The binder covers a mixed surface on an ASCH domain-containing protein from Bacillota. One part is a strand with flanking loops, offering aromatic side chains and backbone groups, and the rest is rich in aspartate and glutamate.

Target sequence: MDVKTYWEKFTNEFPEYKNKAYTSWAFGVDSDHLVQLVKDGTKTATTSALTMYRLDDEPMPETGDVSIILESNDEPVCIIENIAVYQKPFKEIDEDFAFKEGEGDRSLSYWRQAHIAFFEPYYADYDISFNEDEIMVCEEFKCIYQ

Starting binder: GLSEAEENKLIAAFLNSYRMSAAERKEFTAGFKQYLEENAEEDEDDEEAGTPRGKRKKARRYFRIFRKEQRAEQKREQQQ

Folding the sequences together gives this model.
């Protein structure tokens, strides 16, 4: 099912979203696993880096943004709505947020290791270094359709 | 340049990694492969040219340019 057809199915059931703007995308690493965590209610947050948006000149996410989340072969799986978006230095991310992001054992230690492993090679491709003062873009969301 | 398999993998990665509207996704799917090929430059001085890292850096640079043109065109159309 393509993204447009999936949106039409959703908005036929929930007409209040009929005119809402949306985007589609997949979680960066292990996308099939991470979207399953969203469907289970385990994952209610995601993290990106402010620098990634600036380097690519892409629009920042906002509270109220609606996203169709994709898995393998660009298949729509669920729809999420951002309920909060905020920025924090990497070093200030806490156990509560790591638990909401829901990855691994949901610990801050796992969260830190996983995100360093993700950000370091990405930054290196742009010839810059990741460090713990880097500003994270934190999105908290709810799953509104599956 | 890039093989067809490498191009398709990069296109899929961009479709998944960047948050596109339905209209943006359609335009990207229809046109970015040709855009990449038409705007490819030979980079004889780049030691990383042809490596996986060098190919990713070049593809991201062209992706940024494509996206800027896409948004600029959408803005012009809204003003007509």
């Amino acid at each position: 099912m393509d993204v447009k057809t999936y949106w039409e199915k959703f908005t036929n059931e929930f007409p209040e979203y009929k005119n809402k703007a949306y985007t589609s995308w997949a979680f960066g690493v292990d996308s099939d696993h991470l979207v399953q965590l969203v469907k289970d209610g385990t994952k209610t947050a995601t993290t990106s880096a402010l620098t990634m948006y600036r380097l690519d000149d892409e629009p920042m996410p906002e509270t109220g943004d609606v996203s169709i989340i994709l898995e393998s072969n660009d298949e729509p799986v669920c729809i999420i709505e951002n309920i909060a978006v905020y920025q924090k230095p990497f070093k200030e991310i806490d156990e509560d947020f790591a638990f909401k992001e829901g990855e691994g054992d949901r610990s801050l230690s796992y969260w830190r290791q996983a995100h360093i492993a993700f950000f370091e090679p990405y930054y290196a491709d742009y010839d810059i270094s990741f460090n713990e003062d880097e500003i994270m873009v934190c999105e908290e969301f709810k799953c509104i359709y599956q | 340049g890039l093989s067809e398999a490498e191009e398709n993998k990069l296109i899929a990665a961009f479709l998944n990694s960047y948050r596109m509207s339905a209209a943006e996704r359609k335009e990207f799917t229809a046109g970015f492969k040709q855009y990449l090929e038409e705007n490819a430059e030979e980079d004889e001085d780049d030691e990383e040219a042809g490596t996986p890292r060098g190919k990713r850096k070049k593809a991201r640079r062209y992706f940024r340019i494509f996206r800027k043109e896409q948004r600029a065109e959408q803005k012009r159309e809204q003003q007509q």

The binder has three helices. The loop after its first helix lies along the target's strand, while arginines and lysines on its third helix face the acidic patches. All structures and binding effects here are computed by structure prediction, not measured. Each design mutates the template, meaning the best binder so far, and is compared with it.

## A22G

What does glycine do at the start of the binder's second helix? A22G reduces predicted binding. Alanine rests against the target's Y22, whereas the mutant cannot be placed reliably. Losing the methyl group may both remove that contact and loosen the helix.

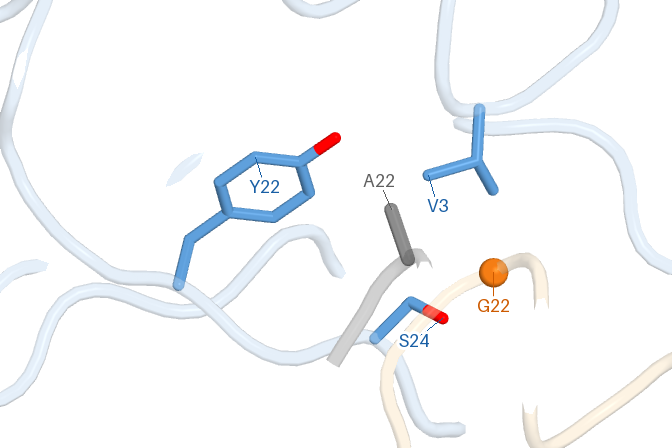
A22G near target V3, Y22 and S24, with the old side chain gray, the new one orange and target residues blue. The close-ups each come from a single predicted structure, whose polar contacts are dashed; a bond that most other predictions lack is treated as absent in the text.

## R53H

Can histidine stand in for arginine on the third helix? With R53H, predicted binding is unchanged. Arginine forms a salt bridge with target D127 and a hydrogen bond to the A124 backbone, while histidine only grazes A124 and D125. Those bonds seem dispensable in this pose.

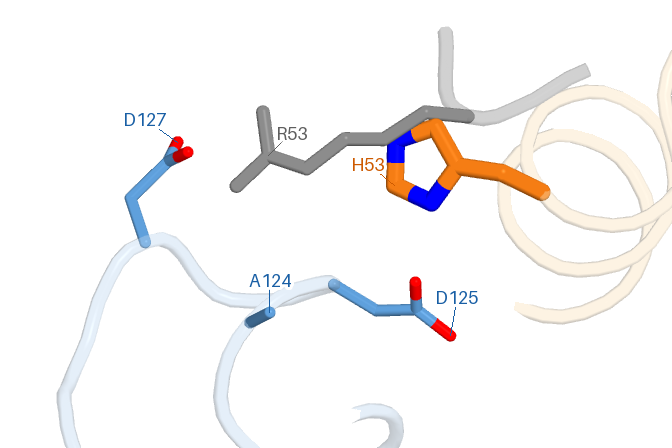
R53H beside target A124, D125 and D127.

## L15K

How does a charge fare on the first helix? L15K is expected to hurt. Leucine brushes the target's S24, W25 and D74, and with lysine the model finds no dependable arrangement. Such light contacts explain little, though leucine may support the binder's own fold.

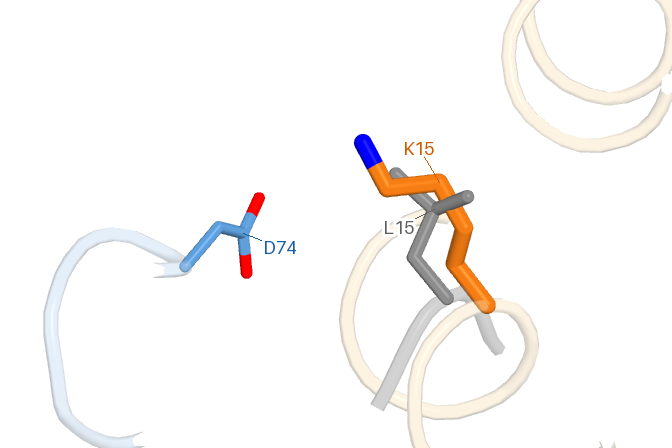
L15K overlaid on the template's pose, near target D74.

## S21L

What about leucine in the loop just before the second helix? S21L lowers predicted binding. Serine makes only glancing contact with target Y22 and T23, yet replacing it leaves the docking uncertain. The loop may have little room for bulk.

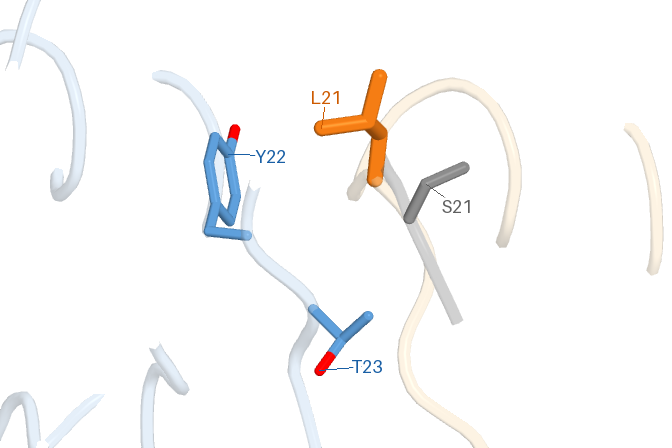
S21L overlaid on the template's pose, near target Y22 and T23.

## S21M

Does a flexible, unbranched side chain suit the same spot? Predicted binding is reduced with S21M too. Serine's light touch on target Y22 and T23 again gives way to an unresolved pose, suggesting that flexibility does not offset the extra size.

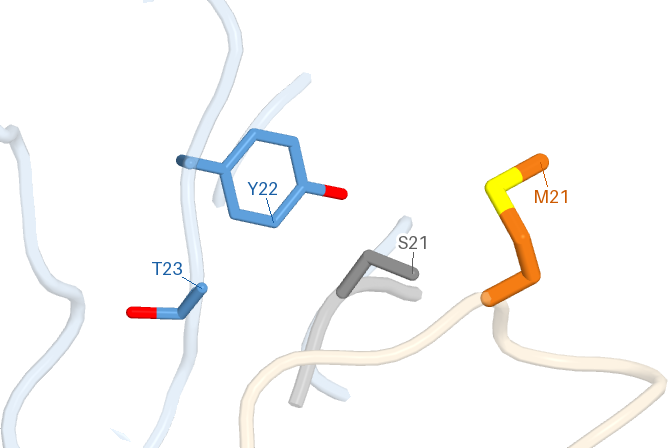
S21M overlaid on the template's pose, near target Y22 and T23.

## R67H

What happens with histidine farther along the third helix? R67H makes no real difference to predicted binding. The salt bridge to target E58 goes, but histidine hydrogen-bonds to the D57 backbone and sits against P59. Contacts also reshuffle around the binder's loop, and the gains and losses may cancel.

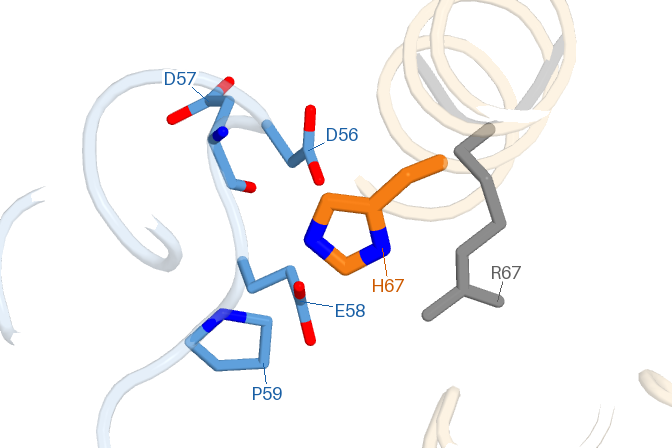
R67H with target D56, D57, E58 and P59.

## R60L

Does the middle of the third helix need this charge? R60L leaves predicted binding where it was. Leucine gives up arginine's salt bridge to target D125 but still leans on Y126, so covering that ring may be enough. The template is still the starting binder.

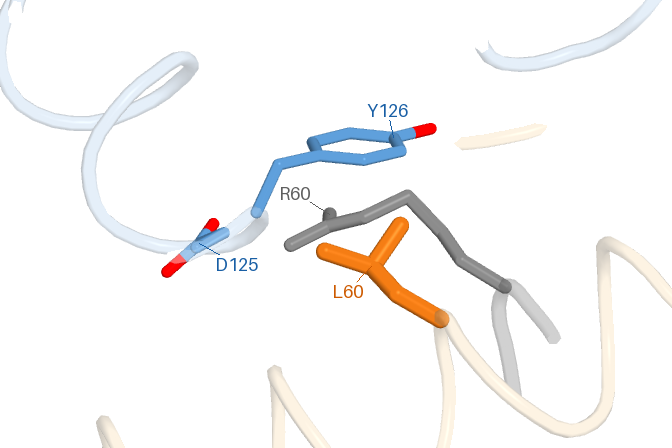
R60L beside target D125 and Y126.

## A23K

What does lysine do early in the second helix? A23K greatly improves predicted binding and becomes the template. Alanine has no lasting contact with the target. In the mutant the pose shifts, and the backbones of binder K23 and A22 both hydrogen-bond to target D74. Binder M20 gains a backbone-to-backbone bond with target A26, while some packing by binder N16, Y18 and R19 is lost.

The benefit seems to come from reseating the binder. The first backbone NH groups of a helix lack partners within it, making them natural donors for an aspartate. Lysine's charge may favor that approach, but no salt bridge from it appears.

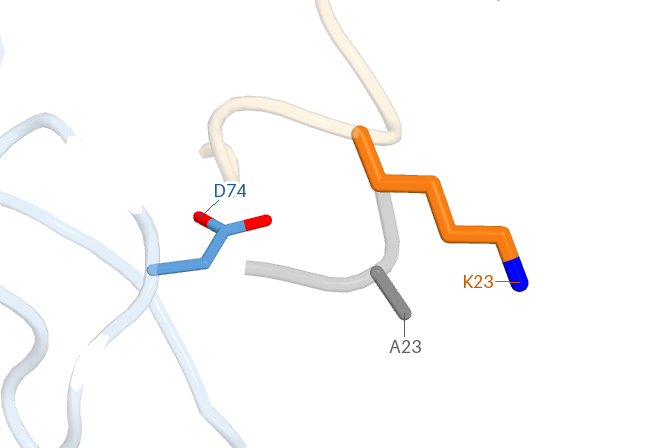
A23K near target D74, with the old binder overlaid on the new pose.

## S21T

In the shifted pose, how does threonine compare with the loop's serine? S21T sharply reduces predicted binding. Serine skims target W25, L70 and D74, whereas threonine presses against L70. Even one added methyl may crowd the junction beside the D74 bonds, although the contacts alone do not account for so large a drop.

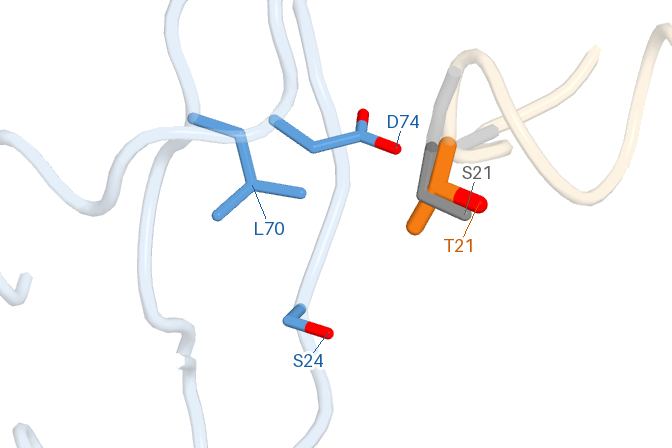
S21T among target S24, L70 and D74.

## N16L

What if the first helix ends with a hydrophobic residue? Predicted binding improves with N16L, which joins A23K in the template. Asparagine only flanks target G28, V29 and F118, but leucine settles onto G28. Glycine leaves its backbone exposed, and a nonpolar side chain plausibly covers it better. Binder R64 also gains packing against target D56.

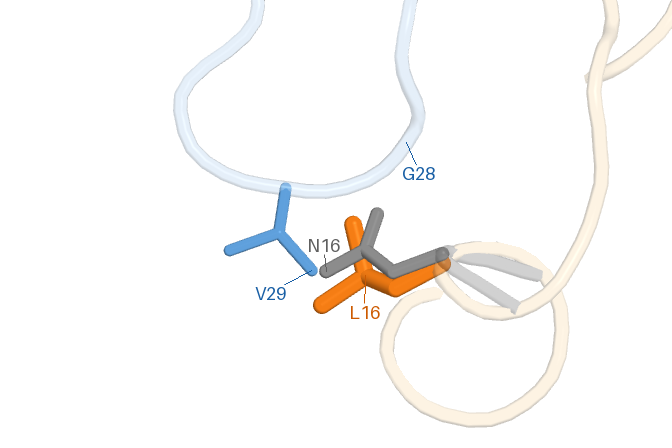
N16L beside target G28 and V29.

## R60H

How does histidine compare with arginine over the target's Y126? R60H is neutral for predicted binding. Histidine trades the D125 salt bridge for hydrogen bonds to target D125 and Y126, keeps packing against both, and reaches Y122. Arginine, leucine and histidine all touch Y126, which may explain the tolerance here.

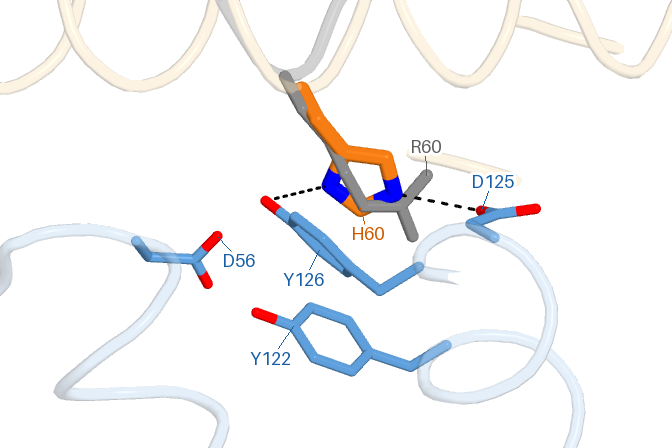
R60H with target D56, Y122, D125 and Y126.

## R19Q

Can neutral glutamine replace the loop's arginine? R19Q is expected to hurt binding. Both side chains lie against target W25, but only arginine forms a salt bridge with E139, so the charge pair is the likely difference. Binder R53 also loses its hydrogen bond to the target's D125 backbone.

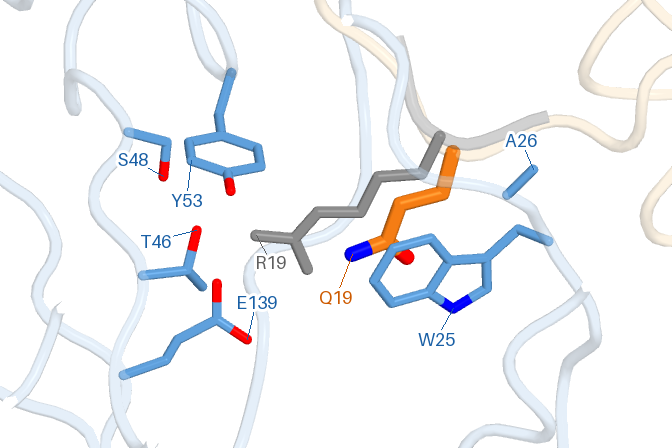
R19Q among target W25, A26, T46, S48, Y53 and E139.

## R71M

What does methionine do late in the third helix? Predicted binding falls with R71M. Arginine pairs with target E58 and lies against P59, while methionine holds on to neither. Binder F63 also loses its packing on E58, and new contacts elsewhere apparently fail to compensate. This acidic loop seems to favor a long, positive partner here.

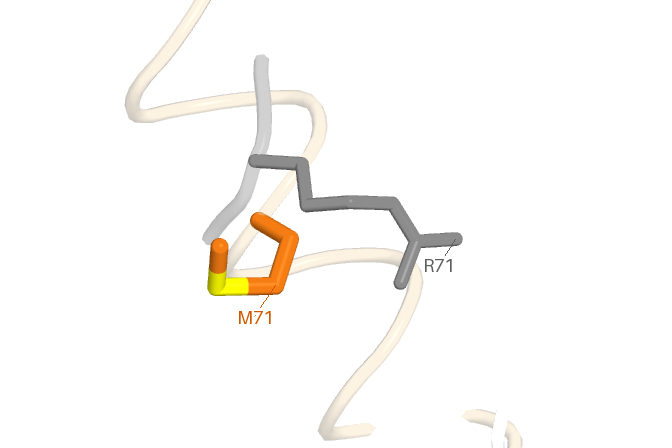
R71M, with the old binder overlaid on the new pose and no target residue close enough to draw.

## L36R

Does a charge farther down the second helix matter? With L36R, predicted binding holds steady. Neither side chain keeps contact with the target, which probably explains the indifference. Binder L16 picks up target V29, with no evident benefit.

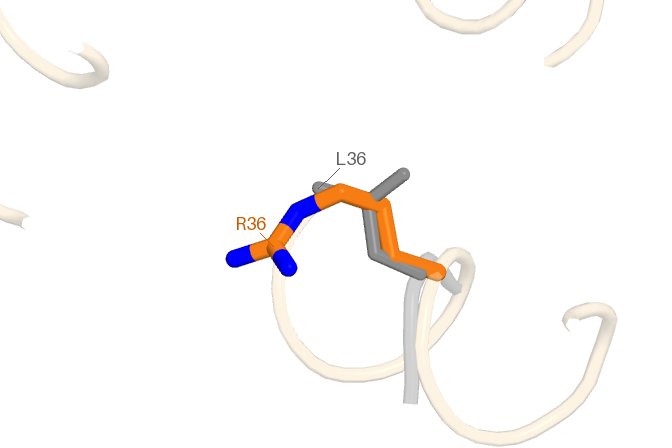
L36R, with no target residue close enough to draw.

## R53F

How does an aromatic ring fare opposite the target's D127? R53F reduces predicted binding. Arginine bonds to target D127 and the D125 backbone, whereas phenylalanine finds no stable partner. Histidine was tolerated without a salt bridge, so polarity may be what counts, though that comparison comes from the earlier pose.

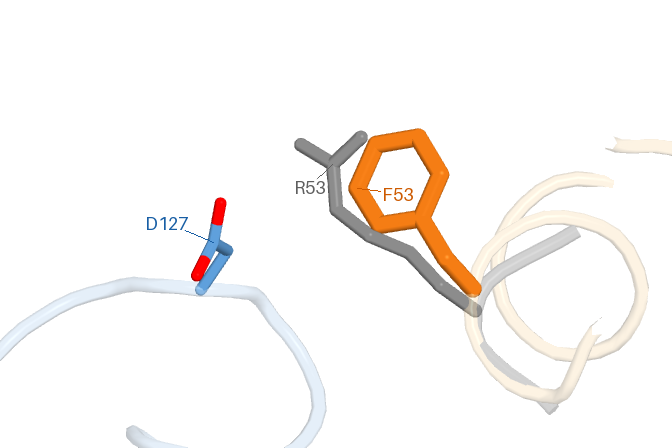
R53F near target D127, with the old binder overlaid on the new pose.

## S21Y

What if the loop's hydroxyl sits on a ring instead? S21Y brings a large drop in predicted binding. Serine lightly touches target W25, A26, L70 and D74, but with tyrosine no convincing placement emerges. Every replacement tried here is larger than serine and fares worse, consistent with a tight space.

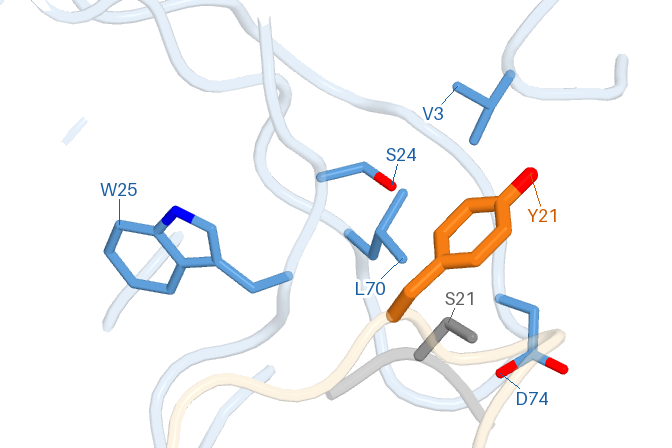
S21Y with target V3, S24, W25, L70 and D74.

## What the target wants

The best design is N16L+A23K, with a confidently modelled interface and far better predicted binding than the starting binder.

Final binder: GLSEAEENKLIAAFLLSYRMSAKERKEFTAGFKQYLEENAEEDEDDEEAGTPRGKRKKARRYFRIFRKEQRAEQKREQQQ

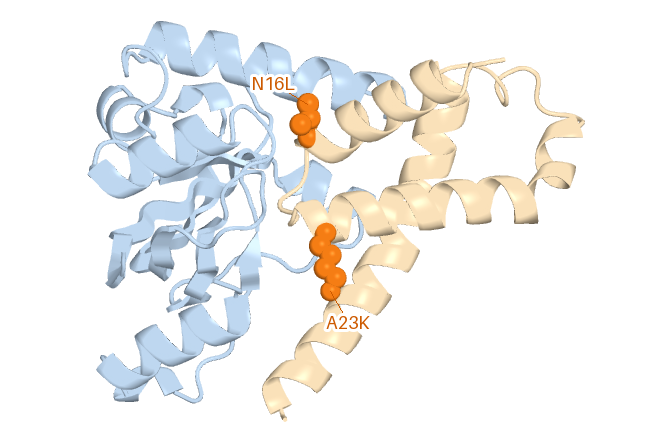
The final complex, with the target pale blue, the binder pale orange and the side chains that differ from the start as orange spheres.

The predictions favor a close backbone fit around the binder's loop, with M20 bonded to target A26, and A22 and K23 bonded to target D74. Nearby, they favor leucine at binder position 16 over target G28, and arginine at 19 against target W25 and E139. Binder Y18 adds a hydrogen bond to target D56.

On the third helix, the predictions favor arginine at 71 for target E58 and P59, and a polar residue at 53 near target D127. Binder position 60 accepts varied side chains that touch target Y126, and 67 accepted histidine in the starting pose. Binder R56, F63, R64, Q74 and Q78 complete the modelled interface, but were not mutated.

The changes the predictions disfavor are enlarging binder S21, removing the charge from R19 or R71, putting phenylalanine at 53 and, at least in the starting pose, introducing glycine at 22 or lysine at 15.